The target is the FCD domain-containing protein from Escherichia coli.

Target sequence: RGCNPAYSKSIHTWLRFGEIMRGSLSAEQLFELREMLETHSLQHFLNLPDHDPRWLQAKTMLERHRLLRDNIGNSFRMFSQLDRDFHSLLLSAADNIFFDQSLEIISVIFHFHYQWDESDLKQRNIIAVDEHMTILSALICRSDLDATLALRNHLNSAKQSMIRSINENTRYAH

Starting minibinder: MSYEELKEEAQEAFEELREFLRTNFSEDDPDFPEDDPNFEEKYEKLFELLKRFIKLLLEFFKQFFKQ

Modelled complex:
């Protein structure tokens, strides 16, 4: 398995993506953008009227996370879709097409980055699922403070995870 | 660059990147084509498009949130 040519290509692609992240598209810039978009969207979500269908969608999203949490493994595709759907729901509260377009491209960047980095994938998925559930629970409870703190923790956690993955990429380039 | 110019350029960059992804990657297969002899050139082009788009978005949203 360690000698599979497809595995070797995955490492090569991961090394190239790490070069992009180090050279021109830093984790700092990407997460500056995410913080602006997601914090704004969270505030709008908290201000949605009680009858807005997105409140029910948040409850459904929480259940989807709970179910995946119980069956989480090395299935990148199932988590990738859930992650995309979670952020799409959150950013939908801004009611702004540029937020949707930004999310589409941000999702591409994360898809390429994590698709080839298989180290500790199950652990990273568990952490992200738990972080999403904390945000969703706070939203459902209408707790502005708890939701804001949960989102900030998630963004910091995701940023540090990407930085660690990039740093491991650098070690392989030696 | 004015806010309206940034908005227009960001939209153009998004459309170019979206078309590049559509042309070079399967919707259901997120990997680079393993047998593509131009794999490295396509990766470098993707890098340039992503860099341009994220930079424009940062500038656009910084102006957007000033209001």
């Amino acid at each position: 398995r360690g000698c599979n040519p497809a595995y070797s290509k995955s490492i090569h692609t991961w090394l190239r993506f790490g070069e992009i992240m180090r050279g021109s598209l830093s984790a700092e810039q990407l997460f500056e953008l995410r913080e602006m978009l997601e914090t704004h969207s969270l505030q709008h979500f908290l201000n949605l009227p009680d009858h807005d269908p997105r409140w029910l969608q948040a409850k459904t999203m929480l259940e989807r996370h709970r179910l995946l949490r119980d069956n989480i493994g090395n299935s990148f595709r199932m988590f990738s879709q859930l992650d995309r759907d979670f952020h799409s729901l959150l950013l939908s509260a801004a009611d702004n097409i540029f937020f949707d377009q930004s999310l589409e491209i941000i999702s591409v960047i994360f898809h390429f980055h994590y698709q080839w980095d298989e180290s500790d994938l199950k652990q990273r998925n568990i952490i992200a699922v738990d972080e999403h559930m904390t945000i969703l629970s706070a939203l459902i409870c209408r707790s502005d403070l708890d939701a804001t703190l949960a989102l900030r923790n998630h963004l910091n956690s995701a940023k540090q995870s990407m930085i660690r993955s990039i740093n491991e990429n650098t070690r392989y380039a030696h | 660059m004015s806010y309206e110019e940034l908005k227009e350029e960001a939209q153009e960059a998004f459309e170019e990147l979206r078309e590049f992804l559509r042309t070079n990657f399967s919707e259901d297969d997120p990997d680079f084509p393993e047998d593509d002899p131009n794999f490295e050139e396509k990766y470098e082009k993707l890098f340039e498009l992503l860099k341009r788009f994220i930079k424009l978005l940062l500038e656009f949203f910084k102006q957007f949130f000033k209001q």

All structures and binding outcomes here are computed predictions, and none was measured in an experiment.

## Round 1: Position 11

What does changing the binder's glutamine 11 to arginine do?

Prediction: The design is about level by the score, so the starting sequence remains the baseline. In the first helix, Gln11 only grazes the target's Phe98 and Gln101. Arginine grazes Phe98 alone, so little changes at the interface.

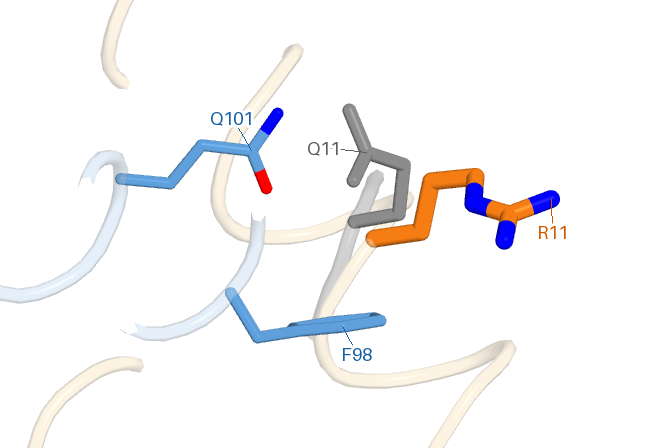
Glutamine 11 to arginine near target Phe98 and Gln101, with the old side chain gray, the new one orange and target residues blue. Each close-up shows one of several predicted models, with close polar atoms joined by dashes; the text counts only contacts that most of the models share.

## Round 2: Positions 18, 25, 44 and 61

What about arginine 18 to histidine, phenylalanine 25 to valine, glutamate 44 to tyrosine and phenylalanine 61 to tryptophan?

Prediction: This set is far inferior by the score, and no reliable complex emerges. In the baseline, Arg18 and Glu44 form salt bridges with target Glu104 and Arg16, while both phenylalanines cover hydrophobic target surface. Removing the charge pairs may contribute, but no substitution can be singled out.

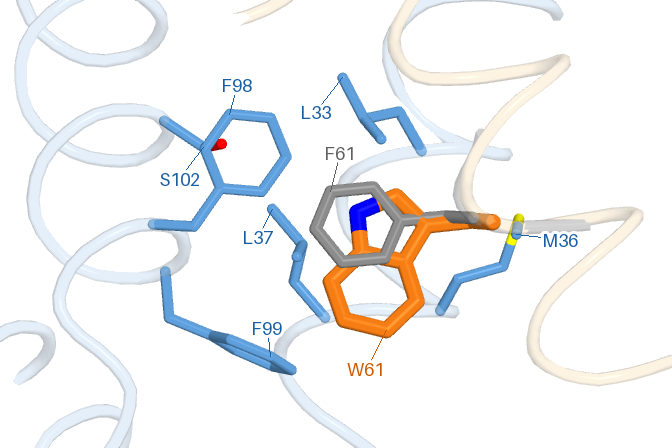
Phenylalanine 61 to tryptophan among target Leu33, Leu37, Phe98 and Phe99.

## Round 3: Positions 18, 43, 47 and 61

How do arginine 18 to serine, tyrosine 43 to tryptophan, phenylalanine 47 to isoleucine and phenylalanine 61 to valine fare?

Prediction: By the score, they are inferior. Ser18 loses the salt bridge to target Glu104. In the second helix, Trp43 trades hydrogen bonds to the target backbone for packing against its Phe112 and Trp116. Ile47 still meets target Ile20, but the small Val61 no longer reaches Phe98 or Phe99.

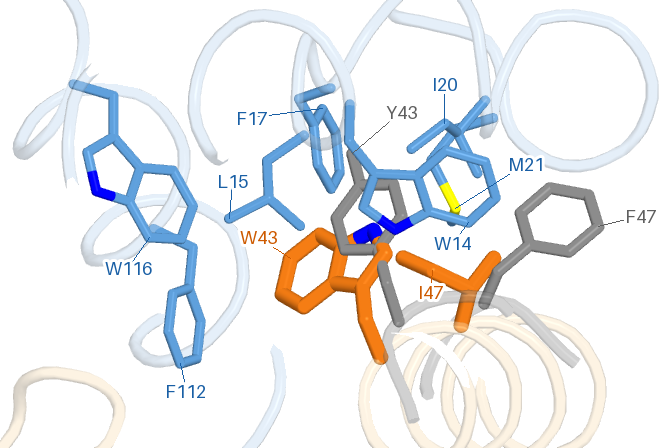
Tyrosine 43 to tryptophan and phenylalanine 47 to isoleucine, with target Ile20, Phe112 and Trp116.

## Round 4: Positions 47 and 61

What follows from phenylalanine 47 to tryptophan and phenylalanine 61 to tyrosine?

Prediction: The pair is superior by the score and becomes the baseline. The larger ring of Trp47 reaches beyond target Ile20 to Phe17, Ile109 and Phe112. Tyr61 keeps its hydrophobic neighbors, adds target Met36, and hydrogen bonds to Ser102 and the Phe98 backbone, as a hydroxyl allows. Either substitution, or both, could explain the gain.

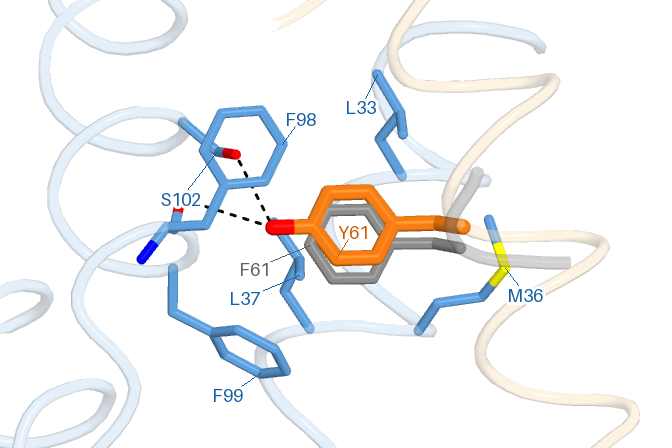
Phenylalanine 61 to tyrosine beside target Met36, Phe98 and Ser102.

## Round 5: Positions 10 and 36

What happens with alanine 10 to asparagine and aspartate 36 to phenylalanine?

Prediction: The result is far inferior by the score, with no dependable placement on the target. Ala10 rests against target Phe98, which may suit a polar amide poorly. Asp36, in the binder's loop, has no lasting target contact, so contacts cannot explain its part.

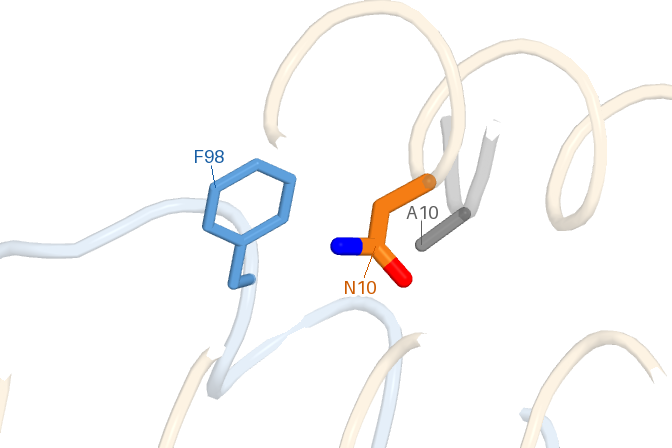
Alanine 10 to asparagine next to target Phe98.

## Round 6: Positions 11, 40, 43 and 51

How does the binder take glutamine 11 to aspartate, glutamate 40 to valine, tyrosine 43 to histidine and lysine 51 to tryptophan?

Prediction: It is inferior by a wide margin in the score, and its position becomes uncertain. Valine cannot reproduce Glu40's hydrogen bond to target His12, and histidine may fall short of the target backbone that Tyr43 bonds to. New charge beside target Phe98 and bulk near Ile20 and Leu25 could also matter.

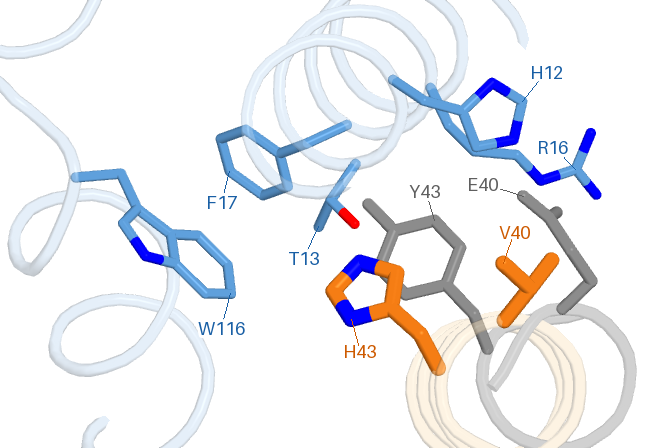
Tyrosine 43 to histidine and glutamate 40 to valine, near target His12, Thr13, Arg16 and Phe17.

## Round 7: Position 44

What does glutamate 44 to leucine do alone?

Prediction: Leucine is inferior by the score. It lies against target Arg16 but cannot form glutamate's salt bridge, and the bridge from binder Asp29 to target Arg77 also disappears. This suggests that Arg16 benefits from an acidic partner.

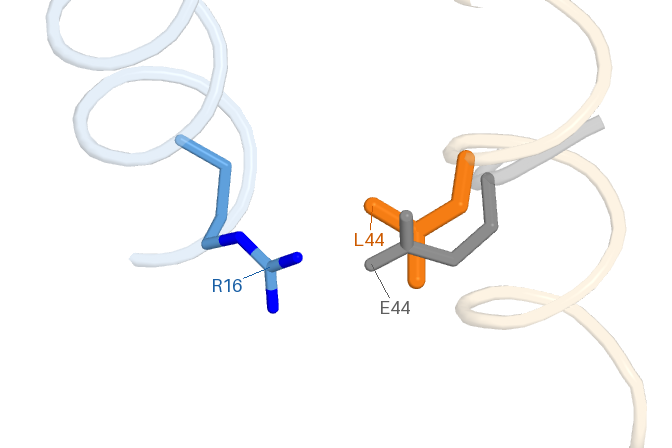
Glutamate 44 to leucine beside target Arg16.

## Round 8: Positions 14, 50, 58 and 60

What comes of phenylalanine 14 to leucine, leucine 50 to tryptophan, leucine 58 to phenylalanine and phenylalanine 60 to aspartate?

Prediction: The score rates this far inferior, and no trustworthy arrangement appears. The original side chains meet target residues including Ile105, Ile109, Leu33 and Phe98, respectively. Resizing the first three and placing a charge by Phe98 plausibly disrupts this hydrophobic face.

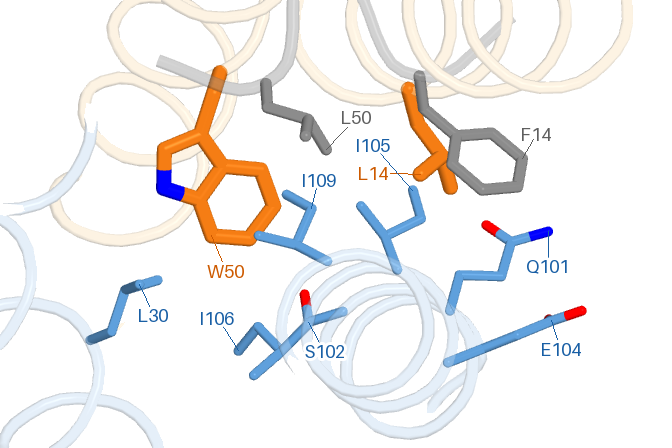
Leucine 50 to tryptophan and phenylalanine 14 to leucine, with target Gln101, Glu104, Ile105 and Ile109.

## Round 9: Position 58

How does leucine 58 to isoleucine compare?

Prediction: It is far inferior by the score, leaving the binder without a reliable fit. Leu58 sits against target Gln29, Glu32 and Leu33. Isoleucine branches closer to the backbone, but the contacts do not explain so large a drop.

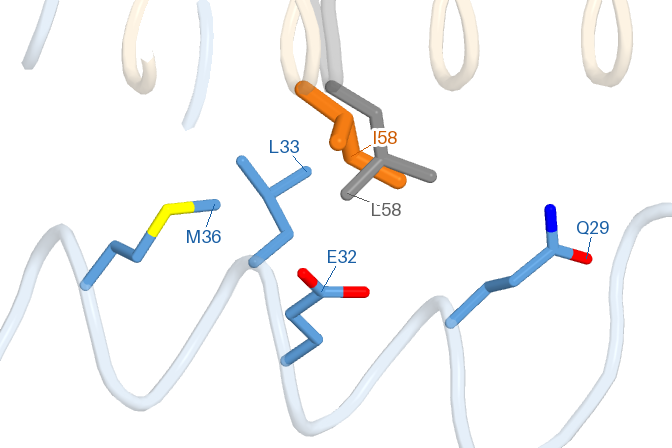
Leucine 58 to isoleucine among target Gln29, Glu32, Leu33 and Met36.

## Round 10: Positions 34, 44, 57 and 65

What about glutamate 34 to alanine, glutamate 44 to lysine, leucine 57 to valine and phenylalanine 65 to leucine?

Prediction: Together they are far inferior by the score, and the binder shifts. Lys44 loses the bridge to target Arg16. The smaller Val57 keeps only target Leu33, Leu65 keeps only Phe99, and loop position 34 moves from target Ala6 to Lys9. Thinner packing and lost charge pairing may both contribute.

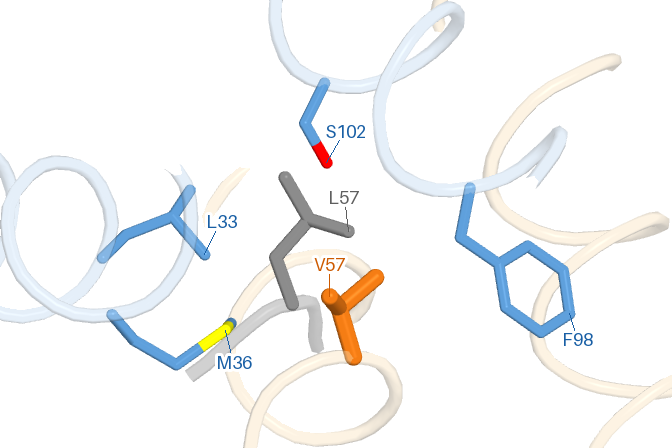
Leucine 57 to valine near target Leu33, Phe98 and Ser102.

## Round 11: Positions 10, 40, 43 and 47

Where do alanine 10 to valine, glutamate 40 to proline, tyrosine 43 to leucine and tryptophan 47 to phenylalanine lead?

Prediction: The design is far inferior by the score and sits differently on the target. Val10 still meets target Phe98, but Pro40 and Leu43 lack their predecessors' hydrogen bonds, and Phe47 loses target Phe17, Ile109 and Phe112. Proline might also alter the start of the second helix.

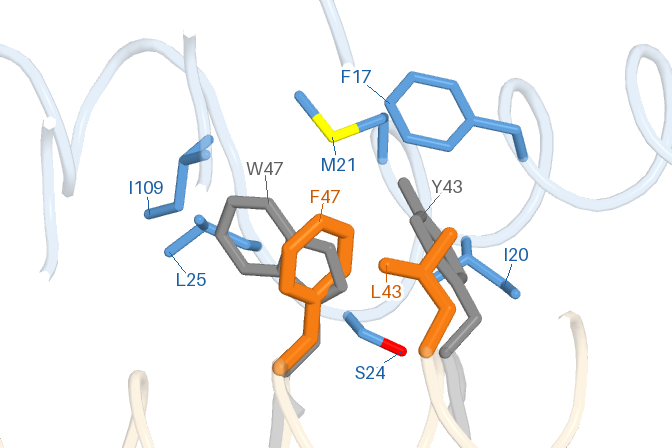
Tryptophan 47 to phenylalanine and tyrosine 43 to leucine near target Phe17, Ile20 and Ile109, with the old binder overlaid on the new pose.

## Round 12: Position 57

What is the effect of leucine 57 to arginine?

Prediction: Arginine is superior by the score and joins the baseline. Leucine rests against target Leu33, Phe98 and Ser102, whereas arginine hydrogen bonds to Gln101 and the Phe98 backbone. Its long chain and polar tip seem to suit a site where hydrogen bond acceptors border hydrophobic surface.

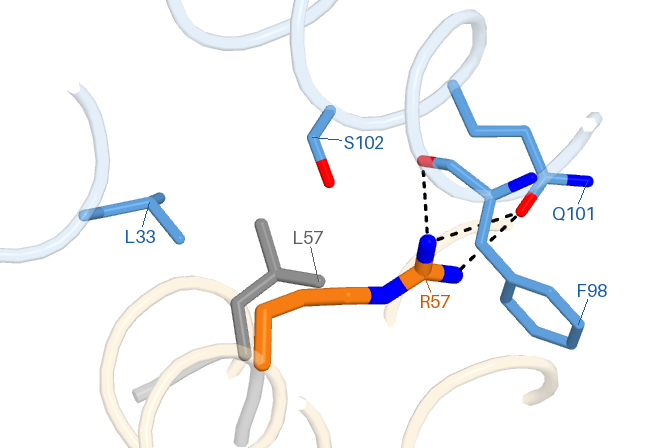
Leucine 57 to arginine with target Leu33, Phe98, Gln101 and Ser102.

## Round 13: Positions 53, 55, 58 and 61

How do phenylalanine 53 to serine, lysine 55 to arginine, leucine 58 to isoleucine and tyrosine 61 to leucine fare?

Prediction: By the score they are superior, and all four carry forward. Ser53 still meets target Ile105, Arg55 makes no lasting contact, and Ile58 adds target Met36. Leu61 gives up tyrosine's hydrogen bonds but retains most of its packing. These contacts do not clearly explain the gain. Ile58 was costly alone in round 9, so its effect appears to depend on its neighbors.

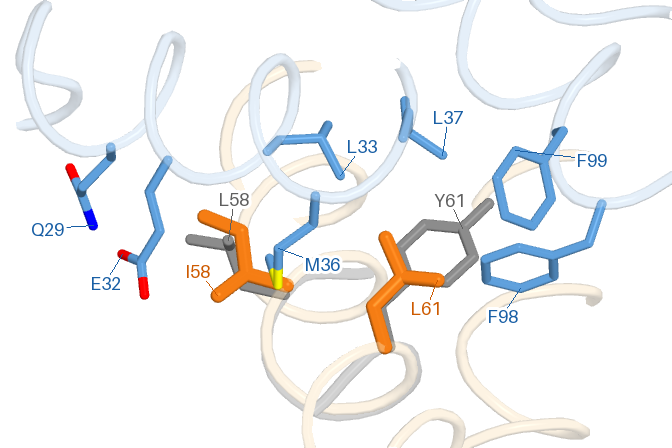
Tyrosine 61 to leucine and leucine 58 to isoleucine, near target Leu33, Met36, Leu37 and Phe99.

## Round 14: Positions 30, 32, 43 and 44

What happens with proline 30 to tyrosine, phenylalanine 32 to isoleucine, tyrosine 43 to leucine and glutamate 44 to lysine?

Prediction: The combination is superior by the score and becomes the baseline. In the loop, Tyr30 spreads from target His111 onto Val108 and Phe112, Ile32 brushes Thr13, and binder Asp29 and Asp31 gain hydrogen bonds. Leu43 settles against target Arg16, Phe17 and Ile20. Lys44 replaces a salt bridge with positive charge near Arg16, a likely cost that the other changes may outweigh. Binder Glu40 now pairs with that arginine.

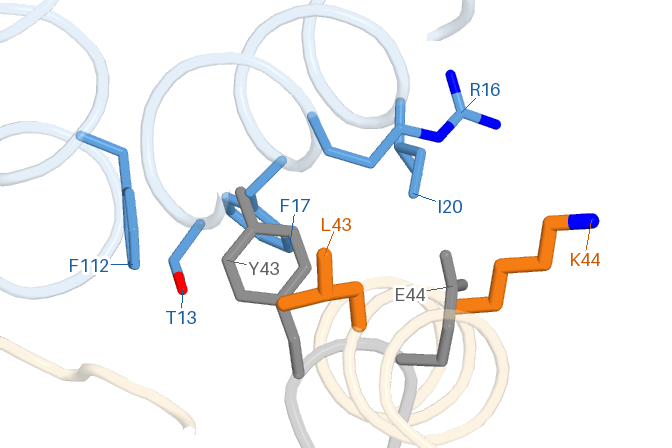
Tyrosine 43 to leucine and glutamate 44 to lysine, beside target Arg16, Phe17 and Ile20.

## Round 15: Position 62

What does lysine 62 to leucine change?

Prediction: The score is essentially unchanged, and the baseline stays. A salt bridge to target Glu32 gives way to hydrophobic contact with Met36, apparently an even trade.

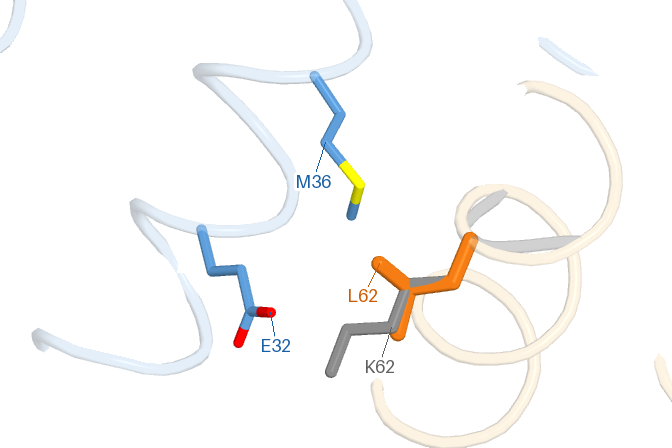
Lysine 62 to leucine near target Glu32 and Met36.

## Round 16: Positions 31, 40, 47 and 57

What about aspartate 31 to asparagine, glutamate 40 to leucine, tryptophan 47 to phenylalanine and arginine 57 to glutamine?

Prediction: This variant is far inferior by the score. Asn31 loses the hydrogen bond to target Thr13, Leu40 the salt bridge to Arg16, and Phe47 the hydrogen bond to Ser24. Gln57 bonds to target Ser102 in place of Phe98 and Gln101. Much of the packing survives, which points toward the polar losses.

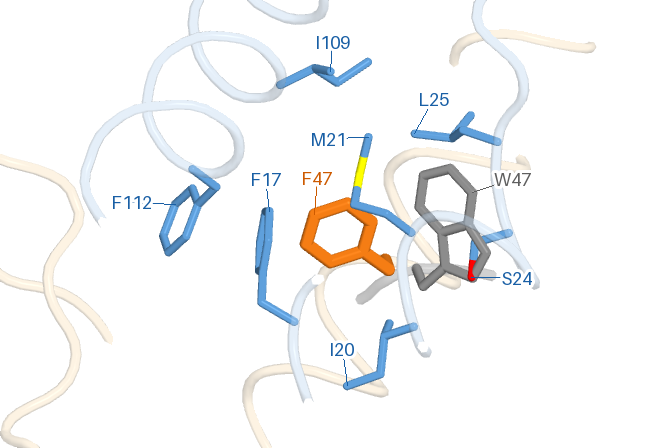
Tryptophan 47 to phenylalanine among target Phe17, Ile20, Met21 and Ser24.

## Round 17: Positions 29, 47, 57 and 61

What comes of aspartate 29 to asparagine, tryptophan 47 to phenylalanine, arginine 57 to alanine and leucine 61 to phenylalanine?

Prediction: Judged by the score, the design is far inferior. Phe47 loses target Ser24, Met21, Leu25 and Ile109, Ala57 reaches only Leu33, and Asn29 drops a backbone hydrogen bond to target Trp14. Broader packing by Phe61 apparently cannot compensate.

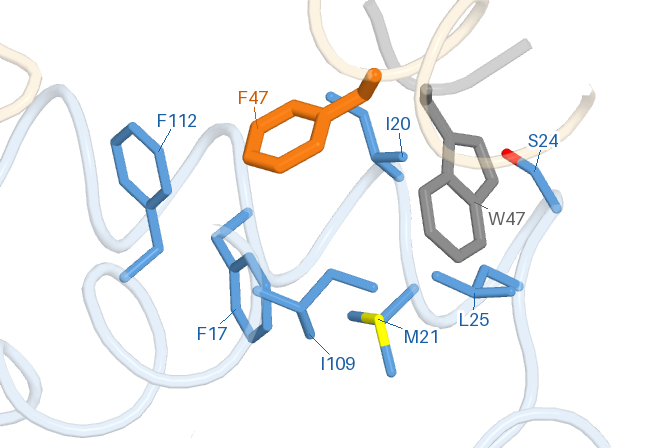
Tryptophan 47 to phenylalanine with target Phe17, Ser24, Ile109 and Phe112.

## Round 18: Positions 8, 31, 33 and 51

How do glutamate 8 to glutamine, aspartate 31 to glutamate, proline 33 to aspartate and lysine 51 to glycine compare?

Prediction: They roughly tie by the score and are not kept. Binder positions 8, 33 and 51 have little or no target contact before or after. Glu31 loses the hydrogen bond to target Thr13, perhaps offset by new packing elsewhere against target Phe17, Val108 and Phe112.

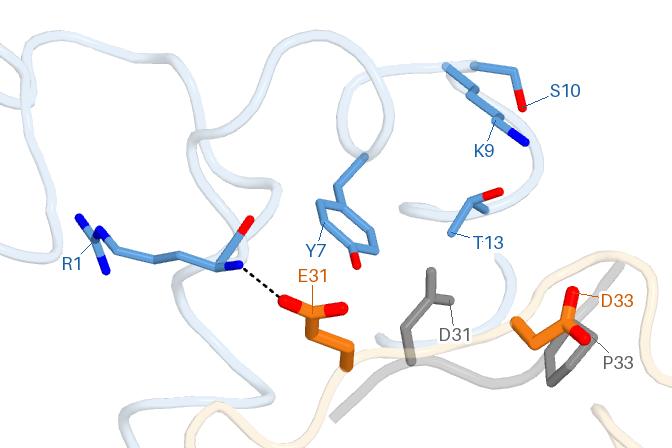
Aspartate 31 to glutamate and proline 33 to aspartate, near target Arg1, Ser10 and Thr13.

## What this target wants

The best design comes from round 14 and also carries the substitutions of rounds 4, 12 and 13. It is far superior to the start by the score, with a confidently predicted interface.

Final sequence: MSYEELKEEAQEAFEELREFLRTNFSEDDYDIPEDDPNFEEKLKKLWELLKRSIRLRIEFLKQFFKQ

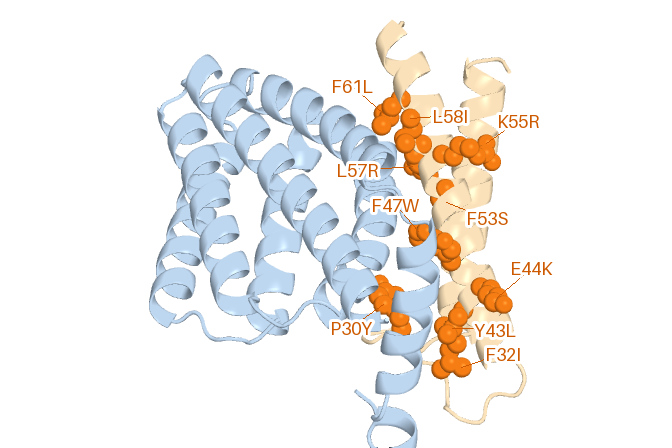
The final complex, with the target pale blue, the binder pale orange and side chains that differ from the start as orange spheres.

The predictions favor a largely hydrophobic face on the binder's second helix. Leu43, Leu46, Trp47 and Leu50 cover the target patch around Phe17, Ile20, Ile109 and Phe112. Binder Ile58, Phe60, Leu61, Phe64 and Phe65 cover another around target Leu33, Met36, Phe98 and Phe99. Within that face, they favor side chains that both pack and hydrogen bond: tryptophan at 47 and arginine at 57, the only gain isolated by a single substitution.

Around this core, the favored design sets aromatic Tyr30 against target His111 and Phe112, and Phe14 against target Ile105. Binder Arg18 and Glu40 supply opposite charges for target Glu104 and Arg16.

The predictions disfavor shrinking binder positions 47 or 57, leaving target Arg16 without an acidic partner, and placing aspartate beside target Phe98, though most of this evidence comes from combined substitutions. Binder positions 43, 44, 58 and 61 accept different side chains in different settings, so they are best judged together with their neighbors.